Researcher: The nanobody covers an exposed loop, the helical turns flanking it and part of a second loop on its target, a cysteine hydrolase family protein from Bacillota.

Target: MSKLLVVVDYQNDFVSGSLGFDGAEELEDPIKNRVLEYLSAGDDVVYTLDTHKDNYLQSNEGHNLPIEHCIIGTKGHELYGSIKDLLKEKKIIYKIYVWI

Starting nanobody: QVQLQESGGGLVQSGGSLRLSCAASRNNFPINSWGWYRQAPGNQRELVASINRAGLTIYVDSVKGRFTISRDIAENTVYLQMNSLNPEDTAVYYCKGRYANTGGELLYWGKGTQVTVSS

Computed backbone of the complex, before any changes:
């Protein structure tokens, strides 16, 4: 019965940073509205973060996509805009995955 | 000196298809994302579709399911496959390239190509 919303990798490097692309910032309000909708219905929300270490360019993925992004500890890794504050305020659970 | 060059525009009947291409003048020039924009007379230029180097895409609602953006990294070229065209799609279509890093952002625009859809 319960639905699950997954907010996938809405991070600065995918919106305005090194892998940013036009229109990505326009997703901020729809994502926020969908999160609030799910929470008000008693449904579940989680989010994911793309996460790399400072040796990204030497990794297998870094050879295939040689653009540093979402390096842990950097602004590029953080959630974009008001989504960062919303997910923290609502204590939304995030899932960490390791790039190999 | 990088230049973007569009091709593939023209006149097509409603329901038809066109494939736009946009090539950068240098294959190894760093472009992290591409966009297609369009502008009808008297209107502001509006985003149609965009793609980043990782292959993530965005489409405006009016073209979802009909248009497909893609890129060829080796040829430093972006494409827009336009299917099921209707007269509302008539516009000048512009290619945009973007390079960005922590030090700043560089934007490149093509000169545009006319797409005309007859009823």
């Amino acid at each position: 019965m319960s639905k699950l919303l997954v907010v996938v990798d809405y991070q600065n490097d995918f919106v305005s940073g090194s892998l940013g692309f036009d229109g990505a910032e326009e997703l901020e309000d729809p994502i926020k509205n969908r999160v609030l909708e799910y929470l008000s219905a008693g449904d579940d929300v989680v989010y994911t973060l793309d996460t790399h270490k400072d040796n990204y360019l030497q990794s297998n993925e870094g050879h295939n996509l040689p653009i540093e992004h979402c390096i842990i500890g950097t602004k590029g890794h953080e959630l974009y805009g008001s989504i960062k504050d919303l997910l923290k305020e609502k204590k939304i659970i995030y899932k960490i995955y390791v790039w190999i | 000196q990088v230049q973007l060059q569009e091709s593939g525009g023209g006149l097509v009947q409603s329901g038809g298809s066109l494939r736009l291409s946009c090539a950068a003048s240098r294959n190894n020039f760093p472009i992290n994302s591409w966009g297609w924009y369009r502008q009808a007379p008297g209107n502001q230029r509006e985003l149609v579709a965009s793609i980043n180097r990782a292959g993530l895409t965005i489409y405006v609602d009016s073209v979802k399911g009909r248009f497909t953006i893609s890129r060829d990294i080796a040829e430093n070229t972006v494409y827009l496959q336009m299917n099921s065209l209707n007269p509302e799609d008539t516009a000048v279509y512009y290619c945009k390239g973007r390079y960005a890093n922590t030090g700043g952002e560089l934007l490149y625009w093509g000169k545009g190509t006319q797409v005309t859809v007859s009823s």

How are edits judged?

Modeller: Every structure and every verdict on binding is computed, not measured. Each trial is compared with the incumbent, the best design so far. Numbering is sequential along each chain, with no antibody scheme. Edits are always in the nanobody, and the residues they touch belong to the target.

Researcher: Take p.Ser50Lys/p.Ile51Met/p.Ala100Gln. In CDR2, Ser50 hydrogen-bonds to the target's Asp22 backbone and Ile51 grazes Phe21. In CDR3, Ala100 grazes Gly17 and Ser18.

Modeller: Predicted affinity is far lower, with no reliable pose. Lysine may not fit where serine does, though three simultaneous edits obscure the cause.

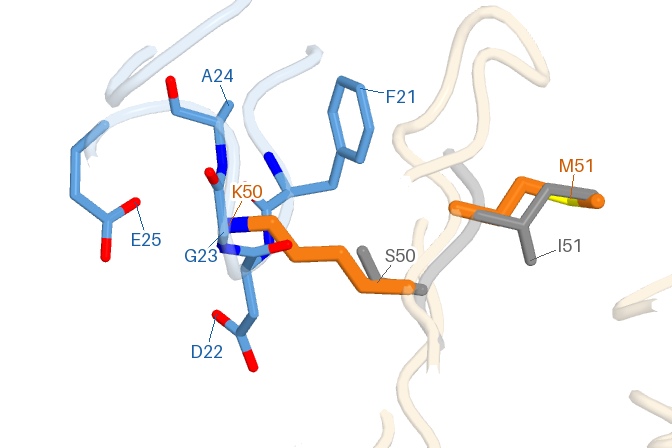
Edits p.Ser50Lys/p.Ile51Met are overlaid on the earlier pose near Phe21 and Asp22, with old side chains gray, new ones orange and target residues blue. Only one of the repeated predictions is pictured each time, with dashes for its possible hydrogen bonds; a bond that most other predictions lack is treated as absent in the text.

Researcher: What about p.Asn52Val/p.Thr57Met/p.Arg98Asn? Asn52 bonds to the target's Leu19 backbone and rests on Phe21, which Thr57 brushes. Arg98 bonds to the backbone of Ser16, Gly17 and Gly20.

Modeller: Computed binding goes down sharply, and placement is uncertain. Valine's side chain cannot hydrogen-bond, and asparagine probably lacks arginine's reach.

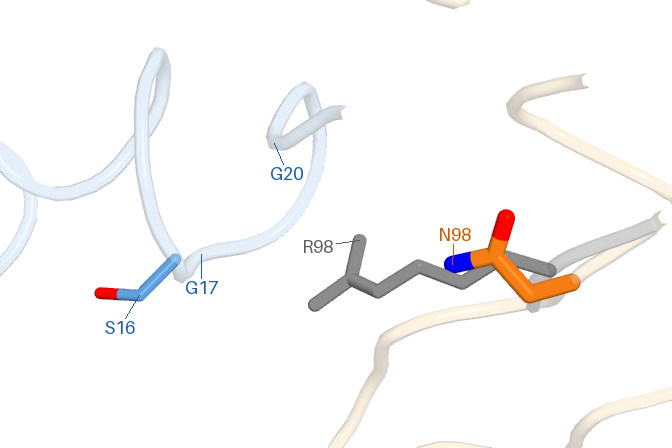
Edit p.Arg98Asn is overlaid on the earlier pose beside target Ser16, Gly17 and Gly20.

Researcher: And p.Ser50Asp/p.Arg53Asn/p.Arg98Lys? Ser50 and Arg98 hold the main loop, while Arg53 lies against the target's Leu65 and Ile67.

Modeller: This is expected to hurt badly, and no dependable pose emerges. Asp50 might repel the target's Asp22, and lysine keeps the charge without arginine's spread of hydrogen-bond donors.

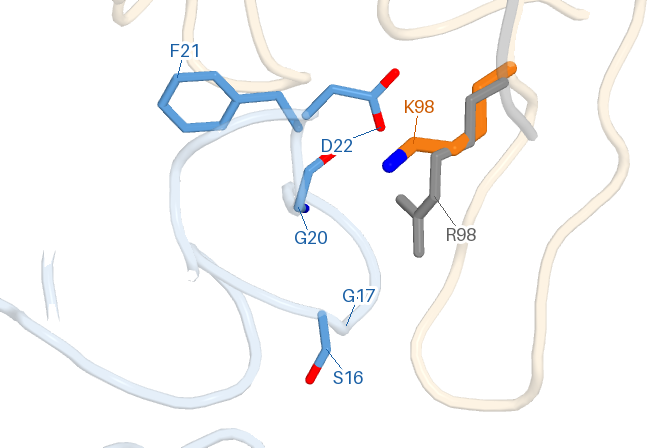
Edit p.Arg98Lys is overlaid on the earlier pose near target Ser16, Gly17 and Gly20.

Researcher: Consider p.Asn32Ser/p.Ser33Thr/p.Ala54Trp. In CDR1, Asn32 bonds to the target's Ser18 backbone, and Ser33 to Gly20's while touching Phe21. Ala54 skims Leu19 and Leu65.

Modeller: It is predicted to weaken binding, with the pose in doubt. Even small changes could misalign those backbone bonds, or tryptophan could be too bulky.

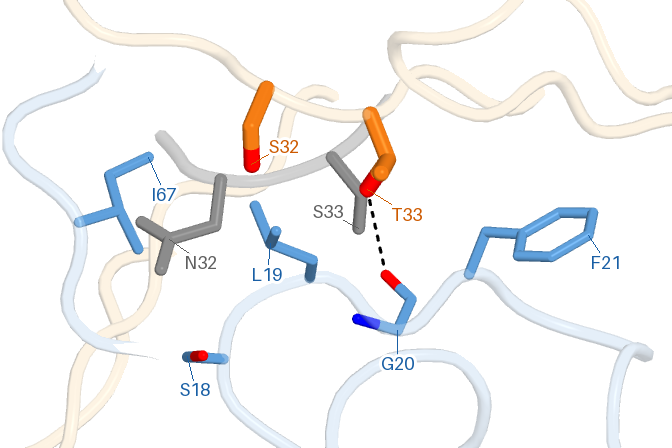
Edits p.Asn32Ser/p.Ser33Thr appear with target Ser18, Gly20 and Phe21.

Researcher: How about p.Asn32Ser/p.Ser50Gln/p.Leu56Ile? Asn32 and Ser50 bond to target backbone, and Leu56 nestles against Phe14 and Phe21.

Modeller: Predicted affinity is much lower, without a trustworthy pose. Both bonds are at risk, and isoleucine's earlier branch may suit the two rings less well.

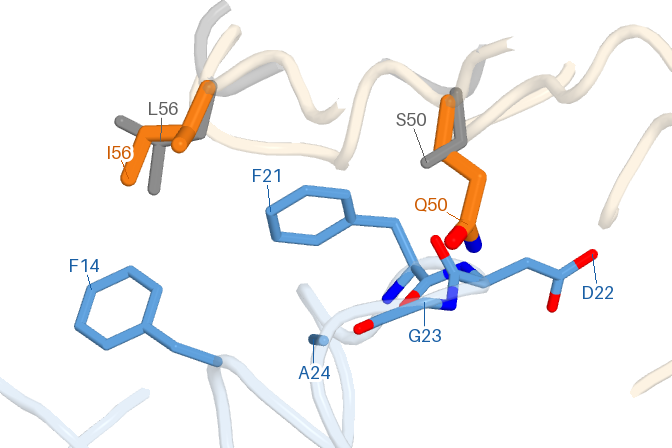
Edits p.Ser50Gln/p.Leu56Ile are overlaid on the earlier pose near target Phe14, Phe21 and Asp22.

Researcher: Then p.Ser50Phe/p.Ala54Thr/p.Leu56Val? The old residues meet the target's Asp22, the edges of Leu19 and Leu65, and the two phenylalanines, respectively.

Modeller: The set is predicted to destabilize the complex greatly, leaving placement unresolved. Plausibly a ring crowds Asp22 while valine falls short of the phenylalanines.

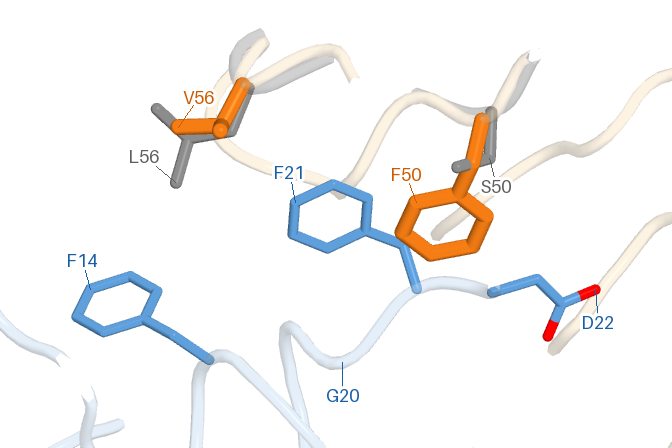
Edits p.Ser50Phe/p.Leu56Val are overlaid on the earlier pose beside target Phe14, Phe21 and Asp22.

Researcher: What of p.Ser33Ala/p.Ser50Ala/p.Ile58Val? The serines bond to the target's Gly20 and Asp22, and Ile58 covers Phe21, Gly23, Ala24 and Leu27.

Modeller: Computed binding goes down steeply, with no convincing pose. All three side chains shrink, so lost hydroxyls or lost packing are likelier causes than crowding.

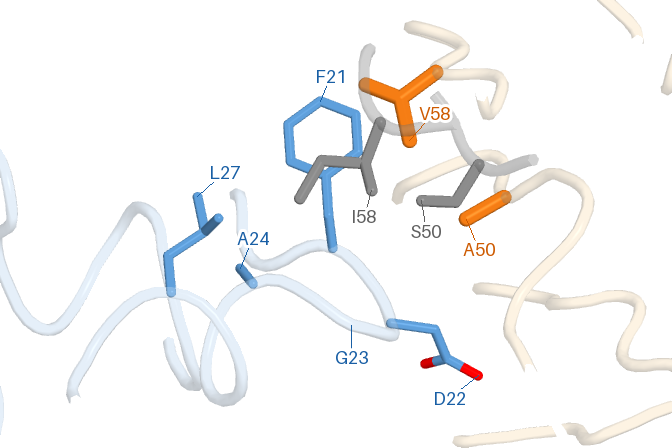
Edits p.Ser50Ala/p.Ile58Val appear with target Phe21, Asp22 and Leu27.

Researcher: Now p.Ile51Phe/p.Asn52Phe/p.Ala100Glu. Ile51 and Ala100 hardly reach the target, while Asn52 bonds to its Leu19.

Modeller: That is expected to hurt greatly, and the pose is unreliable. Phe52 gives up the bonding amide and adds bulk, which may explain some of it.

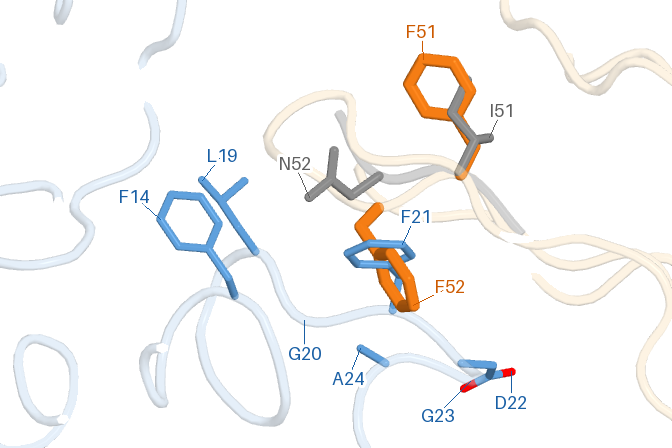
Edits p.Ile51Phe/p.Asn52Phe are overlaid on the earlier pose near target Leu19 and Phe21.

Researcher: And p.Asn32Tyr/p.Asn52Gln/p.Leu56Thr? The asparagines bond to the target's Ser18 and Leu19, and Leu56 touches Phe14 and Phe21.

Modeller: It is predicted to weaken binding severely, and no pose is credible. Glutamine keeps the amide but may overshoot, and threonine offers the rings less nonpolar surface.

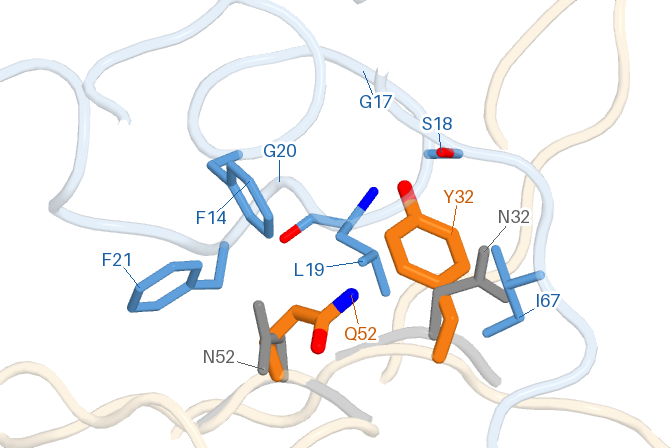
Edits p.Asn32Tyr/p.Asn52Gln are overlaid on the earlier pose by target Ser18, Leu19 and Phe21.

Researcher: What about p.Pro30Ile/p.Ile58Phe/p.Leu106Glu? Pro30 and Leu106 make no lasting contact, and Ile58 covers the target's Phe21, Gly23, Ala24 and Leu27.

Modeller: Predicted affinity is higher, and this becomes the incumbent. Phe58 lies against Phe21, Gly23 and Glu26, while Ile30 and Glu106 have no regular partner. The nanobody's Tyr37 stops packing against Asp22. A broad ring may cover this patch better, but its share is not isolated.

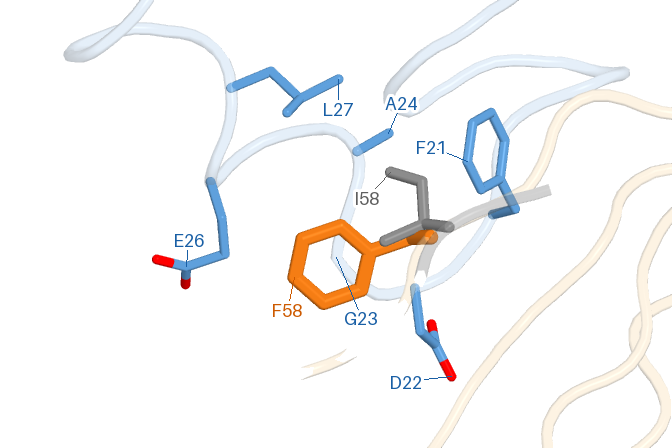
Edit p.Ile58Phe appears with target Phe21, Gly23, Glu26 and Leu27.

Researcher: Consider p.Asn32Thr/p.Ser50Thr/p.Arg53Gln. Besides their backbone bonds, Asn32 now touches the target's Ile67 and Ser50 its Phe21. Arg53 lies along Leu65 and Ile67.

Modeller: Computed binding goes far down, with placement uncertain. Thr50 keeps a hydroxyl, but its methyl may not fit, and the other edits could loosen the second loop's contacts.

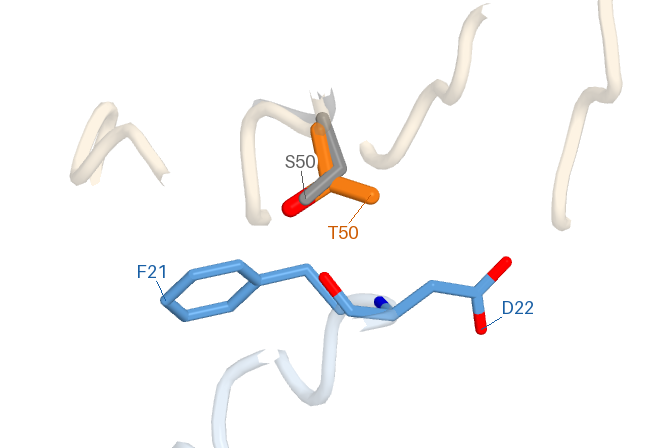
Edit p.Ser50Thr is overlaid on the earlier pose beside target Phe21 and Asp22.

Researcher: Then p.Ser50Leu/p.Phe58Tyr/p.Ala100Ser? Ser50 bonds to the target's Asp22, Phe58 covers Phe21, Gly23 and Glu26, and Ala100 skims Gly17 and Ser18.

Modeller: These are predicted to destabilize the complex markedly, with no reliable pose. I suspect Leu50, since every set replacing that serine has fared poorly.

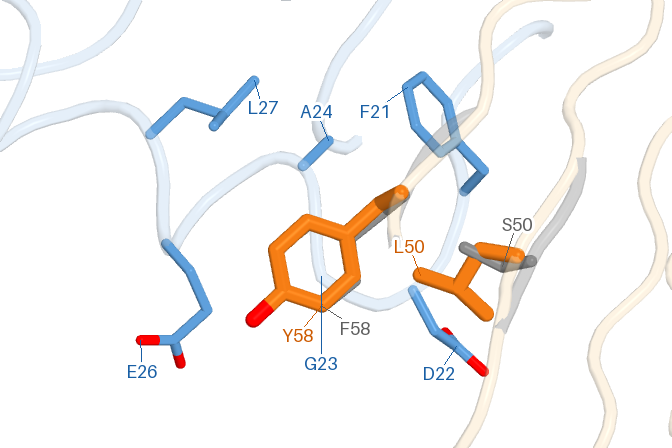
Edits p.Ser50Leu/p.Phe58Tyr are overlaid on the earlier pose near target Phe21, Asp22 and Glu26.

Researcher: How about p.Ile30Asn/p.Asn52Ser/p.Leu56His? Ile30 has no regular partner, Asn52 bonds to the target's Leu19, and Leu56 meets Phe14 and Phe21.

Modeller: Predicted affinity is lower. Ser52 still touches Phe21, but the Leu19 bond disappears, perhaps because serine is too short. His56 retains both ring contacts despite being more polar, and Asn30 finds no partner.

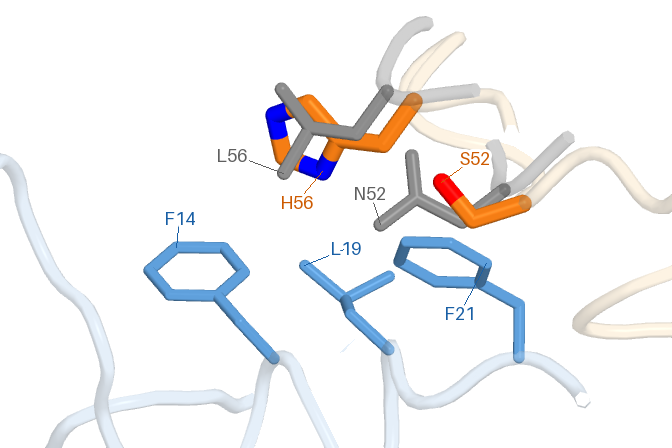
Edits p.Asn52Ser/p.Leu56His appear with target Phe14, Leu19 and Phe21.

Researcher: And p.Ser33Gln/p.Asn52Ile/p.Leu56Val? All three old residues touch the target's Phe21, and the first two bond to Gly20 and Leu19.

Modeller: This is expected to hurt considerably, and the pose is doubtful. Reshaping three neighbours of one ring probably spoils both packing and hydrogen bonding.

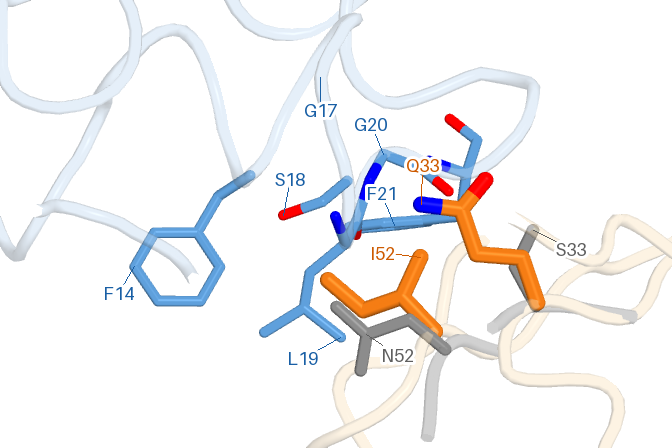
Edits p.Ser33Gln/p.Asn52Ile are overlaid on the earlier pose by target Leu19, Gly20 and Phe21.

Researcher: What of p.Thr57Trp/p.Phe58Tyr/p.Ala100Lys? Thr57 brushes the target's Phe21, Phe58 covers Phe21, Gly23 and Glu26, and Ala100 grazes Gly17 and Ser18.

Modeller: Computed binding goes up, making this the incumbent. Tyr58 keeps the same partners, Trp57 only brushes Phe21, and Lys100 settles against Ser16 and Gly17, which may contribute. Tyrosine is thus tolerated at 58, strengthening the earlier suspicion of Leu50.

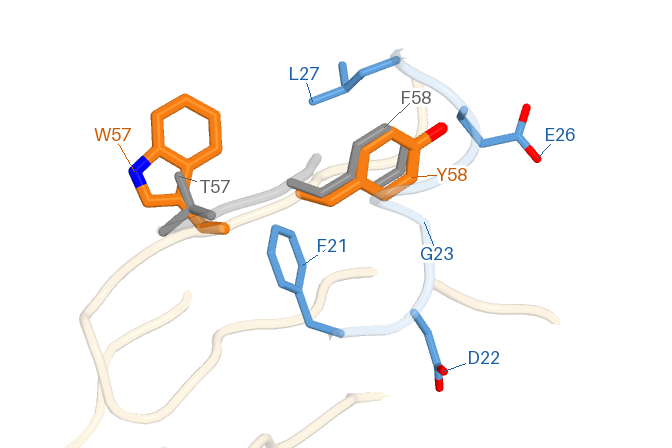
Edits p.Thr57Trp/p.Phe58Tyr appear with target Phe21, Gly23 and Glu26.

Researcher: Now p.Ser33Tyr/p.Arg53Thr/p.Arg98Pro. Ser33 bonds to the target's Gly20, Arg53 lies on Leu65 and Ile67, and Arg98 bonds to Ser16, Gly17 and Gly20.

Modeller: Predicted affinity is far lower, with no dependable placement. Proline cannot donate Arg98's bonds, tyrosine may crowd the loop, and threonine probably lacks Arg53's reach.

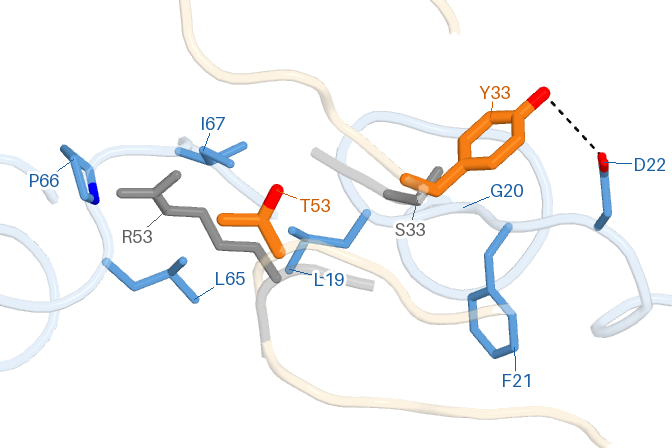
Edits p.Ser33Tyr/p.Arg53Thr appear with target Gly20, Phe21, Leu65 and Ile67.

Researcher: Then p.Tyr58Phe/p.Lys100Ile/p.Gly103Tyr? Tyr58 covers the target's Phe21, Gly23 and Glu26, Lys100 touches Ser16 and Gly17, and Gly103 has no lasting contact.

Modeller: The set is predicted to strengthen binding and becomes the incumbent. Phe58 adds Leu27 to those partners, and the nanobody's Asn52 gains packing against Leu19. Ile100 merely grazes Ser18, and Tyr103 has no regular partner. Closer nonpolar packing may be responsible, and Lys100's contacts appear dispensable.

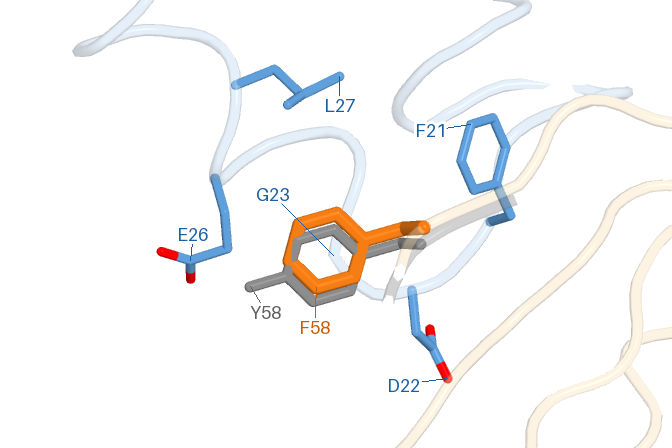
Edit p.Tyr58Phe appears with target Phe21, Gly23, Glu26 and Leu27.

Researcher: And p.Ser33Ala/p.Ser50Lys/p.Asn52Asp? The old residues bond to the target backbone at Gly20, Asp22 and Leu19, and all touch Phe21.

Modeller: Computed binding goes down heavily, without a trustworthy pose. All three bonds are endangered, since even aspartate, though shaped like asparagine, lacks its donor group.

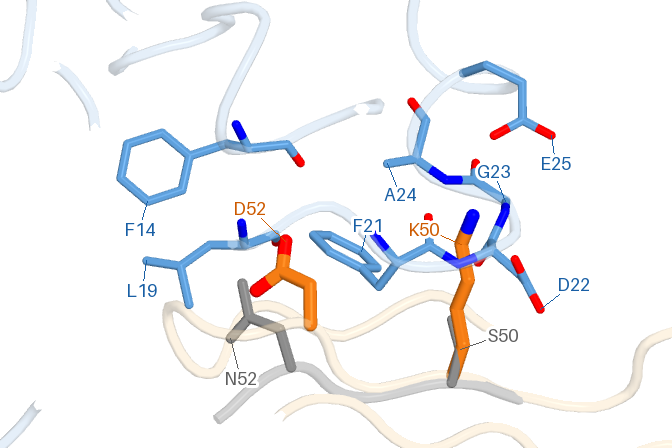
Edits p.Ser50Lys/p.Asn52Asp are overlaid on the earlier pose near target Leu19, Phe21 and Asp22.

Researcher: Which design is best overall?

Modeller: The incumbent carrying p.Pro30Ile/p.Thr57Trp/p.Ile58Phe/p.Ala100Ile/p.Gly103Tyr/p.Leu106Glu. Its predicted affinity is far higher than the start's, and its modelled interface is confident. Here Ile30 also rests against the target's Pro66 and Ile67.

Final nanobody: QVQLQESGGGLVQSGGSLRLSCAASRNNFIINSWGWYRQAPGNQRELVASINRAGLWFYVDSVKGRFTISRDIAENTVYLQMNSLNPEDTAVYYCKGRYINTYGEELYWGKGTQVTVSS

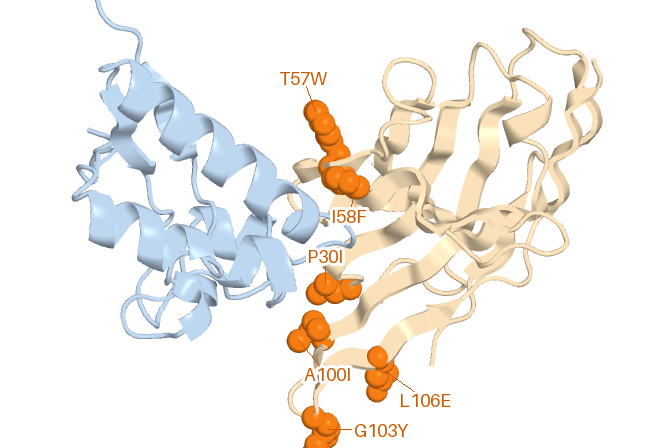
The whole final complex shows the target pale blue, the nanobody pale orange and side chains differing from the start as orange spheres.

Researcher: So what does this target want?

Modeller: The predictions favor side chains that hydrogen-bond precisely to its main loop's backbone: the nanobody's Asn32 to Ser18, Ser33 to Gly20, Ser50 to Asp22, Asn52 to Leu19, and Arg98 to Ser16, Gly17 and Gly20. The target's Asp22 also takes a hydrogen bond from Tyr37, a salt bridge from Lys96 and packing from Leu47, none of which was varied.

Around these, the predictions favor leucine at nanobody position 56 against Phe14 and Phe21, an aromatic ring at 58 over Phe21 and the adjoining helix, and a long arginine at 53 along Leu65 and Ile67. Positions 30, 57, 100, 103 and 106 accept change, though direct contacts say little about their contribution. Because edits came in threes, individual credit stays uncertain. Still, the predictions argue against replacing the backbone-bonding residues, even with close chemical relatives.